# Mutating a nanobody against the ribonuclease VapC

The binder covered a mostly helical surface of the ribonuclease VapC from Hyphomicrobiales, where nonpolar side chains lay alongside charged and polar ones. All structures and binding effects described here were computed, and none was measured.

Target sequence: MIVLDTNVISEADKPNPNAALTQWFGRQQQQELFLCGPVVMELAYGAERYLVRSGSDRYLTTLAGLQELFRGRILDFDGRSPALTGRIRALREASGHVISVQDAMIAAICIVHGATLATRNVRDFDGLDLGLVNPFEAMA

Starting nanobody (VHH): QVQLVESGGGLVQPRGSLRLSCAASGFDVSYFTMSWYRQAPGKEREMVSTIRKYGRSTNYSDSVKGRFTISRDNAKNTVYLHMNSLKPEDTAVYYCNARLLLLQPWGQGTQVTVSS

The two are predicted to dock like this:
């Protein structure tokens, strides 16, 4: 179970995506790839802003296709995840390693489900009890 | 589960016509770029035609331009390749492909043979 962060999705949707990311996707099994609620929320926010700014529904159309593709594989922000998010935020603030609400939500969902998070920004999640992979880095 | 199933191949006379179908399941073809590729014996797989996700924009290889037409039927979740003026060099296994982000599932292929 691998949860794709927003930056992975955005790059994968480009006409000429990062080569390391393309190779990484080629090694994955489709059924192991997941989204989560906070990632869908950020994609929707970006897509609606683009519509307001440009008049184009291009990214809303992309989002609709992604939600269809990942049907049954979008992890909700529920169960134990909300309280764990609060705990992560409080502990990070107390240690001087502030984490955004969204990143804390994503981390909590991944921890609760035993999922690995695929993200460009692995450093933002340092010290949390989850598996991390940066699919933008080439494997030596 | 994502699946692509090609059909409609067969043996055809030169200058004949054939329609290939690619039935998709597990995703909606209207939201993704769909392509036809072909592979002749001893050759590499090559792009034949593409229909893009952001409208009805289509692209063709030079070898098939003007003879082949790609289309999409969203109600049937199916992509077609209409092949006209077939030549012996069009003989190949034809594959349907979807670009689901960077996942690129393939169908099993359907054989097209143009008699010489």

Residues are numbered sequentially along each chain, with no antibody numbering scheme. Mutations were always in the binder, and each mutant was built from and compared with the parent sequence, the best design at that point.

## 1. Y31F and L102V

Tyr31 in CDR1 lay against target Thr61, Ala64 and Gly65, while Leu102 in CDR3 touched target Ala12, Pro17, Leu21, Thr22 and Phe25. Modelled in complex with the target, the Y31F/L102V mutant was seemingly a weaker binder and was dropped. It had no reliable pose. The lost hydroxyl or valine's branching near the backbone could have been responsible.

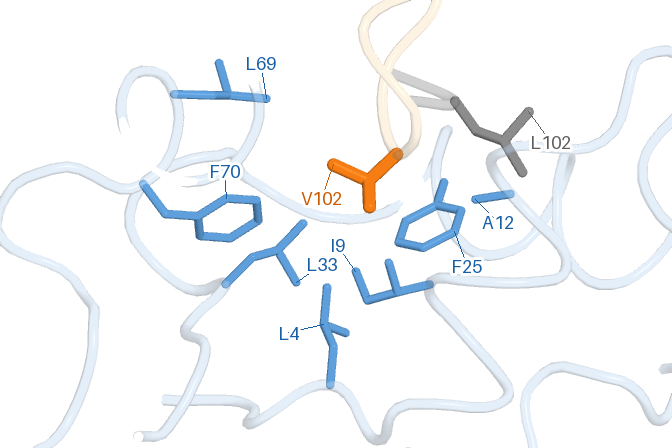
L102V near target Ala12, Phe25 and Leu33, with the old side chain gray, the new one orange and target residues blue. Each close-up shows one of several predicted models, with close polar atoms joined by dashes; the text follows the consensus of the predictions, so the two can differ.

## 2. R52E and L103F

Arg52 in CDR2 had no stable contact, and Leu103 in CDR3 packed against target Phe25, Gln30 and Leu33. With R52E and L103F, the predicted complex seemed more tightly bound, and this became the parent sequence. Phe103 kept the same partners and Glu52 stayed free, while framework Val2 left target Gln30. The ring may have filled this mostly nonpolar patch better, although the charge reversal could also have helped.

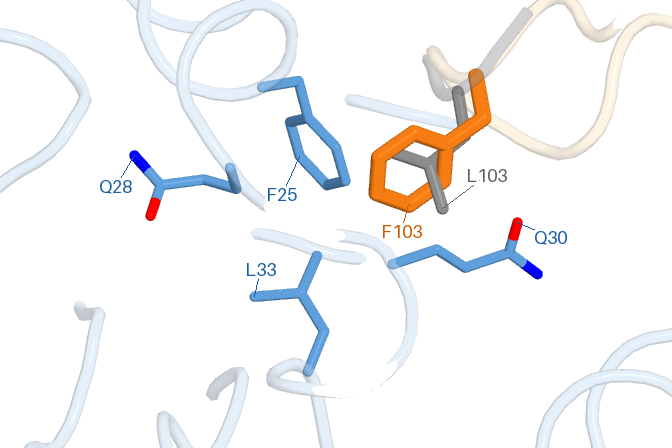
L103F beside target Phe25, Gln30 and Leu33.

## 3. L102T

Leu102 rested on the patch around target Ala12, Pro17 and Phe25. Here L102T lowered predicted binding sharply and was discarded. No dependable pose emerged. Threonine branches near the backbone like valine and adds a hydroxyl, so it may have strained the loop or suited the nonpolar surroundings poorly.

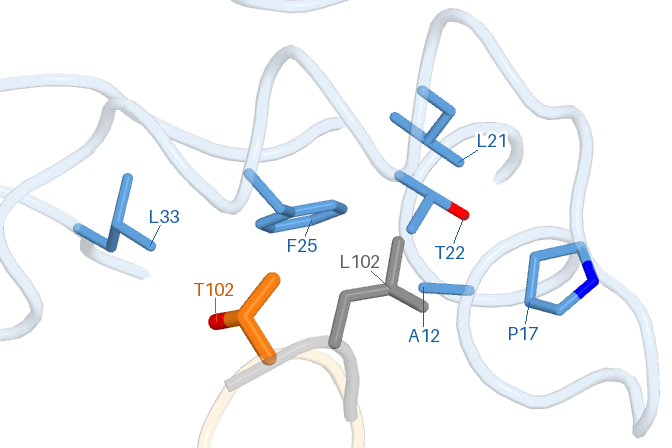
L102T among target Ala12, Pro17, Leu21 and Phe25.

## 4. G26S and Y54F

Gly26 in CDR1 grazed target Leu69. Tyr54 in CDR2 touched target Thr61 and Thr62, hydrogen bonding to the latter. Versus the parent sequence, the G26S/Y54F mutant was predicted to be the weaker binder and was not kept. The pose shifted, Ser26 skimmed target Glu68 and Arg71, and Phe54 retained only Thr61. Binder Lys53 also lost its salt bridge to target Asp13. These polar losses may have outweighed new packing elsewhere.

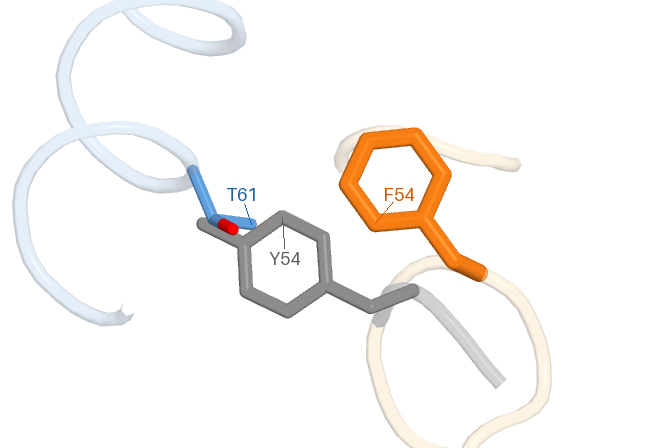
Y54F beside target Thr61, with the old binder laid onto the new pose.

## 5. K53S and R99P

Lys53 in CDR2 paired with target Asp13, and Arg99 in CDR3 hydrogen bonded to the backbone of target Lys14 and Pro15. The modelled K53S/R99P mutant was seemingly no different as a binder, so the parent stayed. In a shifted pose, Ser53 made little contact, Pro99 lay on target Asp13 and Lys14, and binder Leu101 lost its packing. A new salt bridge from binder Glu52 to target Arg58 perhaps compensated.

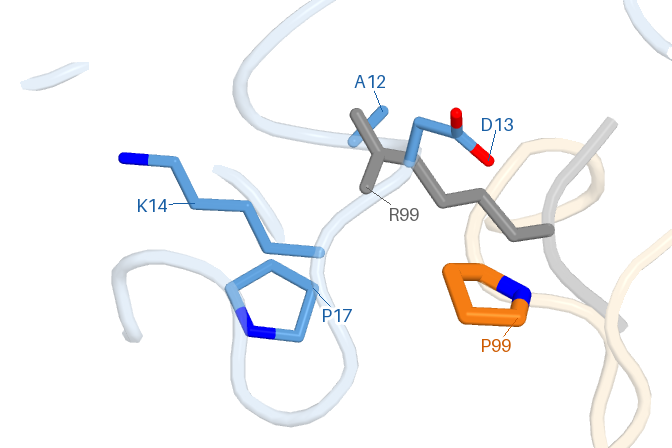
R99P near target Asp13 and Lys14, with the old binder laid onto the new pose.

## 6. F27I and F103Y

Phe27 in CDR1 brushed target Leu69, and Phe103 sat on target Phe25, Gln30 and Leu33. With F27I and F103Y, the complex was expected to be more loosely bound, and neither was retained. The pose was uncertain. A hydroxyl may have been unwelcome on the nonpolar patch, or isoleucine may have altered the shape of CDR1.

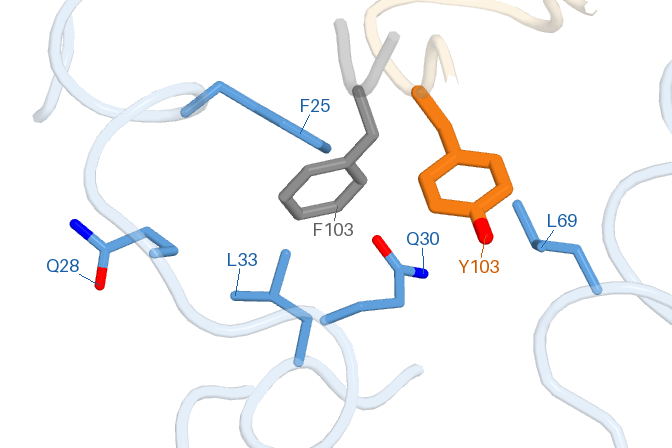
F103Y near target Phe25, Gln30 and Leu33.

## 7. D28S

Asp28 in CDR1 had no lasting contact with the target. Here D28S raised predicted binding and was carried forward. Ser28 hydrogen bonded to target Glu68 through both backbone and side chain, and binder Tyr31 gained packing on the same glutamate. Exchanging a negative charge for a small hydrogen bond donor probably let the loop approach this acidic residue.

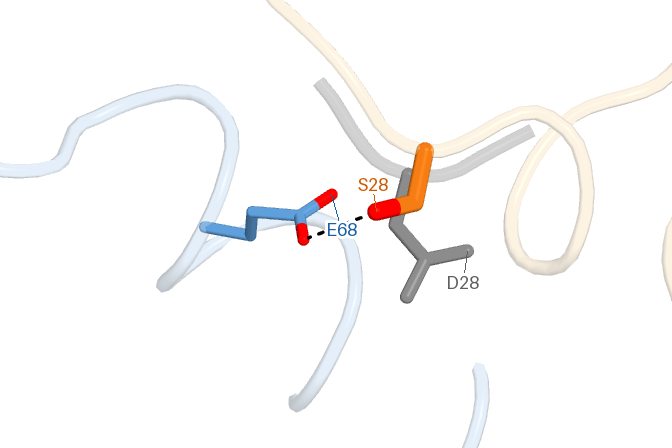
D28S beside target Glu68.

## 8. Y31Q and F103L

Tyr31 covered target Thr61, Ala64, Gly65 and Glu68, and Phe103 touched target Phe25, Gln30 and Leu33. Versus the parent sequence, the Y31Q/F103L mutant was predicted to bind far more weakly and was set aside. It could not be placed reliably. Both mutations removed aromatic packing surface. Since the starting design had found a pose with Leu103, glutamine was a plausible contributor, though it was not tested alone.

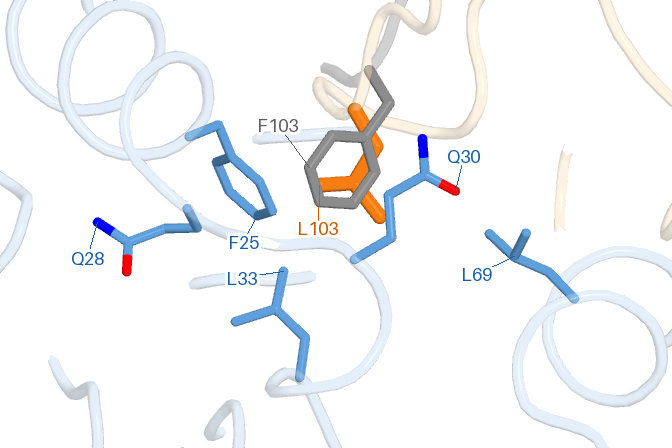
F103L near target Phe25, Gln30 and Leu33.

## 9. R99S and L100A

In CDR3, Arg99 made glancing contact with target Pro15, and Leu100 packed against target Leu69. The modelled R99S/L100A mutant was seemingly a much weaker binder and went no further. No trustworthy pose was found. Shortening adjacent side chains may have removed both nonpolar contact and support for the loop.

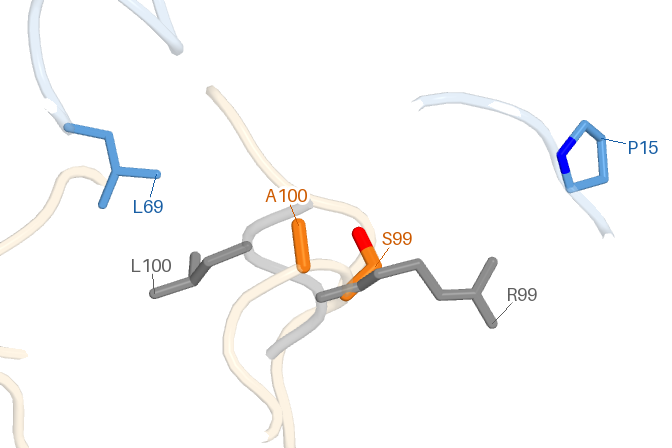
R99S and L100A near target Pro15 and Leu69, with the mutant laid onto the earlier design's pose.

## 10. L102G

Leu102 contacted target Ala12, Pro17, Leu21, Thr22 and Phe25. With L102G, the predicted complex seemed about as tightly bound, and the parent was kept. Gly102 only grazed target Ala12 and Phe25, but binder Leu101 now reached Phe25, while binder Tyr31 left target Glu68. Leucine was thus apparently dispensable, and the earlier trouble with threonine more likely reflected shape or polarity than lost bulk.

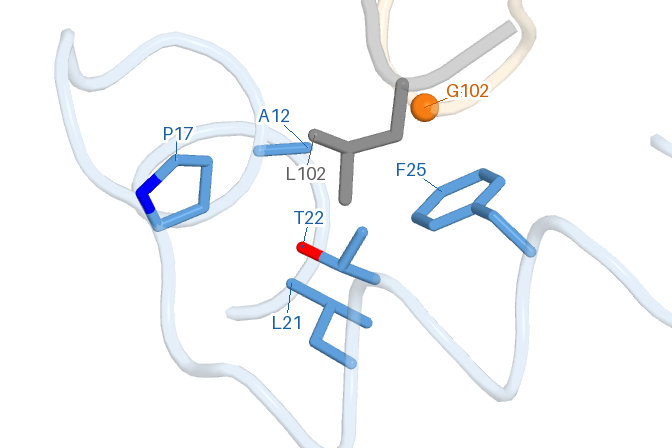
L102G near target Ala12, Pro17 and Phe25.

## 11. Y31K and K53T

Tyr31 lay along the target helix from Thr61 to Glu68, and Lys53 formed its salt bridge with target Asp13. Here Y31K with K53T lowered computed binding, and the pair was dropped. Lys31 kept target Ala64 and Gly65 and gained a salt bridge to Glu68, while Thr53 scarcely reached target Thr61. Binder Tyr54 switched its hydrogen bond from target Thr62 to Ser56. The new charge pair apparently did not repay the lost ring and Asp13 pairing.

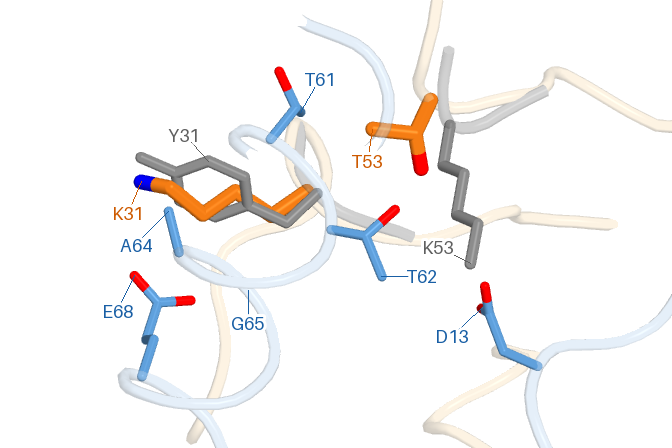
Y31K and K53T with target Asp13, Thr61, Gly65 and Glu68.

## 12. S28N and F32Y

Ser28 hydrogen bonded to target Glu68, and Phe32 in CDR1 packed on target Gly65 and Leu69. Versus the parent sequence, the S28N/F32Y mutant was predicted to be about as good a binder and did not replace it. Asn28 kept only the backbone bond, Tyr32 made light contact, and binder Tyr54 lost its bond to target Thr62. New packing by binder Leu100 on target Gly65 and binder Phe103 on target Leu69 may have balanced this.

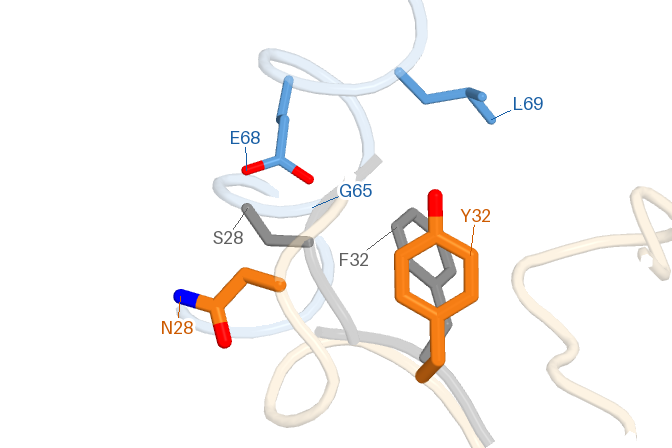
S28N and F32Y beside target Gly65, Glu68 and Leu69.

## 13. Y54G and L101E

Tyr54 hydrogen bonded to target Asp13 and Thr62 and leaned on Arg58. Leu101 in CDR3 touched target Ala12, Leu66 and Phe70. The modelled Y54G/L101E mutant was seemingly a far weaker binder and was discarded. Its pose was unresolved. Placing a carboxylate among nonpolar residues and near target Asp13 was probably costly, although Tyr54 was lost at the same time.

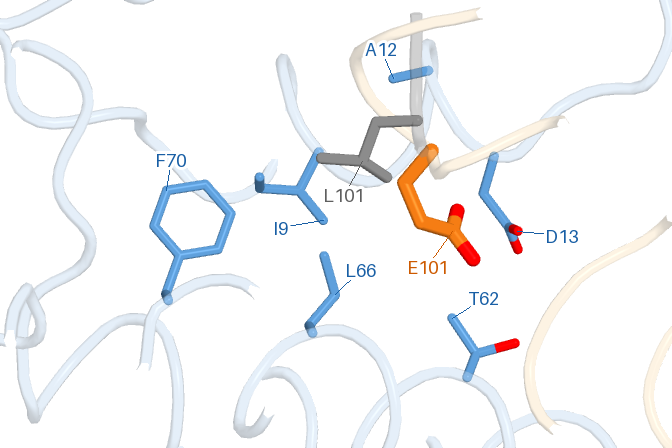
L101E among target Ala12, Asp13, Leu66 and Phe70.

## 14. L100F and L102F

Leu100 touched target Leu69, and Leu102 occupied the patch around target Ala12 and Phe25. With L100F and L102F, the predicted complex seemed more loosely bound, so the parent stood. Phe100 spread over target Thr62, Gly65, Leu66 and Leu69, and Phe102 reached target Leu33 and Phe70. However, binder Phe32 lost its packing and Ser28 its side-chain bond to target Glu68. The added bulk in CDR3 may have displaced CDR1.

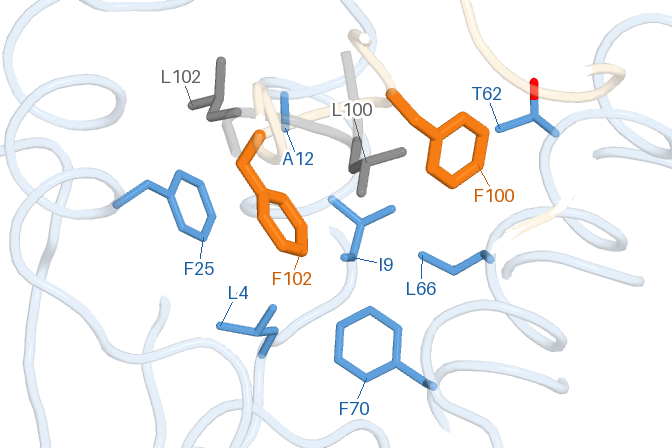
L100F and L102F with target Phe25, Thr62, Leu66 and Phe70.

## 15. F32Y and L101A

Phe32 rested on target Gly65 and Leu69, and Leu101 on target Ala12, Leu66 and Phe70. Here F32Y with L101A raised predicted binding, giving a new parent sequence. Tyr32 only brushed target Glu68 and Leu69. Ala101 kept target Ala12, and its backbone hydrogen bonded to target Asp13. Binder Leu100 moved from target Leu69 to Gly65 and Leu66, and Leu102 formed a backbone-to-backbone bond with target Ala12. The smaller alanine may have let CDR3 settle closer, though it was not tested separately.

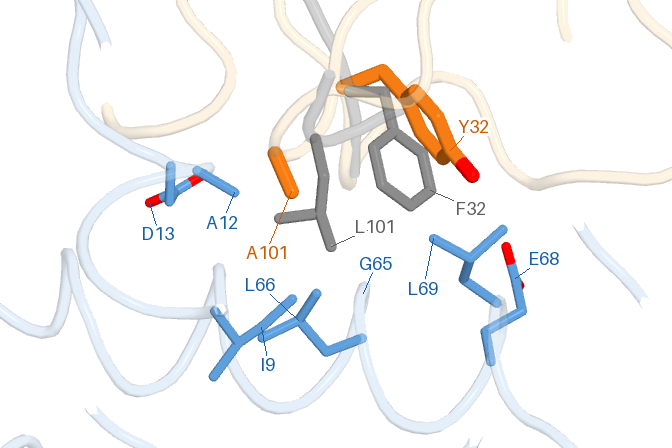
F32Y and L101A with target Ala12, Asp13, Leu66 and Leu69.

## 16. Y54G and R99Y

Tyr54 now packed against and hydrogen bonded to target Arg58, while Arg99 bonded to the backbone of target Lys14. Versus the parent sequence, the Y54G/R99Y mutant was predicted to be the stronger binder and was adopted. Gly54 barely reached target Thr61, which binder Lys53 now packed against, and Tyr99 hydrogen bonded to the backbone of target Ala12. That bond may have steadied CDR3. The tolerance of Gly54 here also pointed to L101E as the main liability in mutant 13.

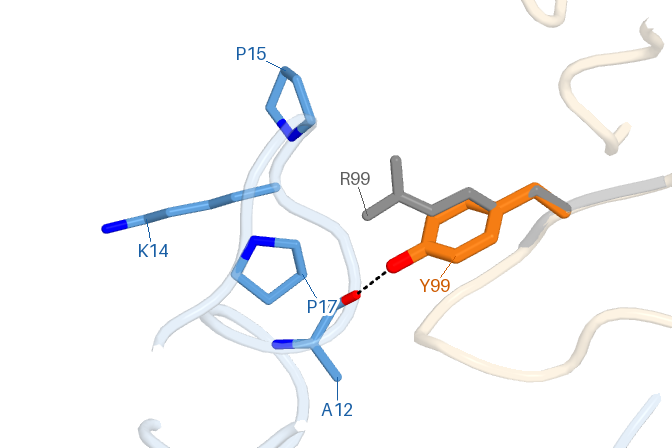
R99Y near target Ala12, Lys14 and Pro15.

## 17. F27L and S28G

Phe27 lightly touched target Glu68, to which Ser28 hydrogen bonded through backbone and side chain. The modelled F27L/S28G mutant was seemingly a weaker binder and was not kept. Leu27 remained peripheral, and Gly28 retained only the backbone bond. Asn28 had given up the side-chain bond without a net penalty, so a more flexible or less well supported CDR1 may also have mattered.

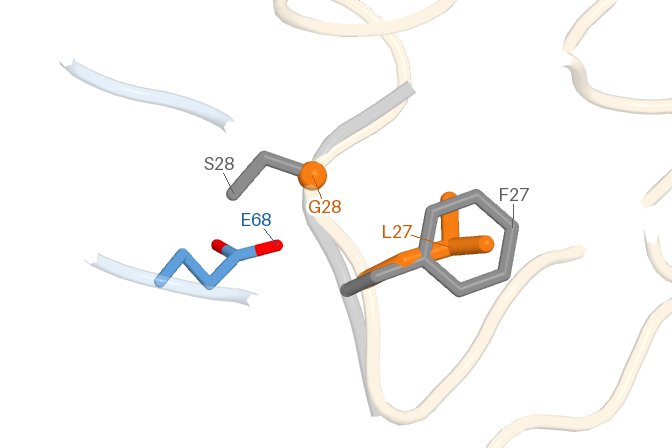
F27L and S28G beside target Glu68.

## 18. Y32W and L102G

Tyr32 skimmed target Glu68 and Leu69. Leu102 packed around target Ala12 and Phe25 and bonded to the Ala12 backbone. With Y32W and L102G, the predicted complex seemed more tightly bound, and both were retained. Trp32 packed on target Leu69, Gly102 made only slight contact, and binder Ala101 lost its contacts with target Ala12 and Asp13. Since L102G alone had been neutral in an earlier parent, the larger ring was a plausible but unproven source of the gain.

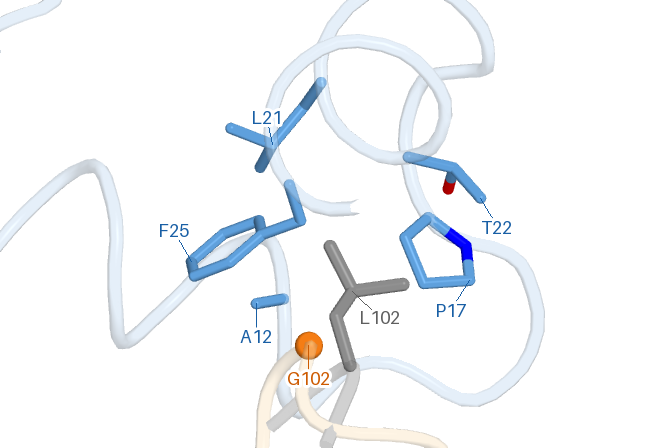
L102G near target Ala12, Leu21 and Phe25.

## The overall best design

Mutant 18 was the best design, with a confidently modelled interface and far stronger predicted binding than the start. It carried D28S, F32W, R52E, Y54G, R99Y, L101A, L102G and L103F.

Final sequence: QVQLVESGGGLVQPRGSLRLSCAASGFSVSYWTMSWYRQAPGKEREMVSTIEKGGRSTNYSDSVKGRFTISRDNAKNTVYLHMNSLKPEDTAVYYCNAYLAGFQPWGQGTQVTVSS

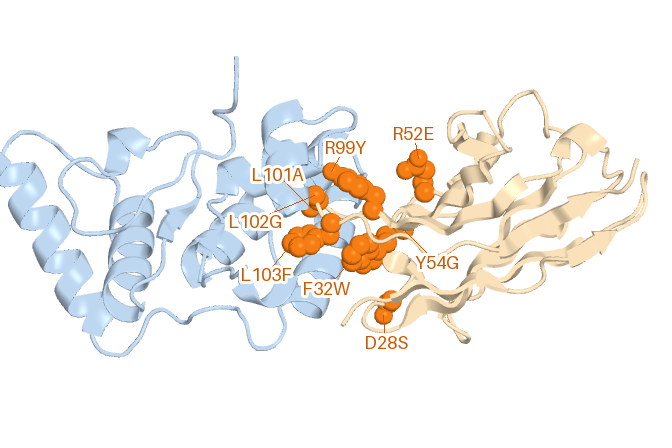
The final complex, with the target pale blue, the binder pale orange and side chains that differ from the start as orange spheres.

## What this target wants from a binder

The predictions favored aromatic and aliphatic packing along the target helix from Thr62 to Phe70. Binder Tyr31 covered target Ala64, Gly65 and Glu68, binder Trp32 met Leu69, and binder Leu100 lay on Thr62, Gly65 and Leu66. Binder Phe103 joined Leu69 and Phe70 to the nonpolar patch at target Phe25 and Leu33.

Around this core, they favored a small neutral donor at binder position 28 for target Glu68, the clearest single gain, and tyrosine at 99 for the target Ala12 backbone. Binder Lys53 paired with target Asp13 and bonded to Thr62, despite lying near the like charge of Arg58. Small residues were accommodated at binder positions 54, 101 and 102.

The predictions argued against aspartate at binder position 28 and threonine at 102. With less certainty, because the mutations came in pairs, they also disfavored glutamate at 101, valine at 102, phenylalanine at both 100 and 102, shortening 99 and 100 together, and replacing Phe27, Tyr31 or Phe103.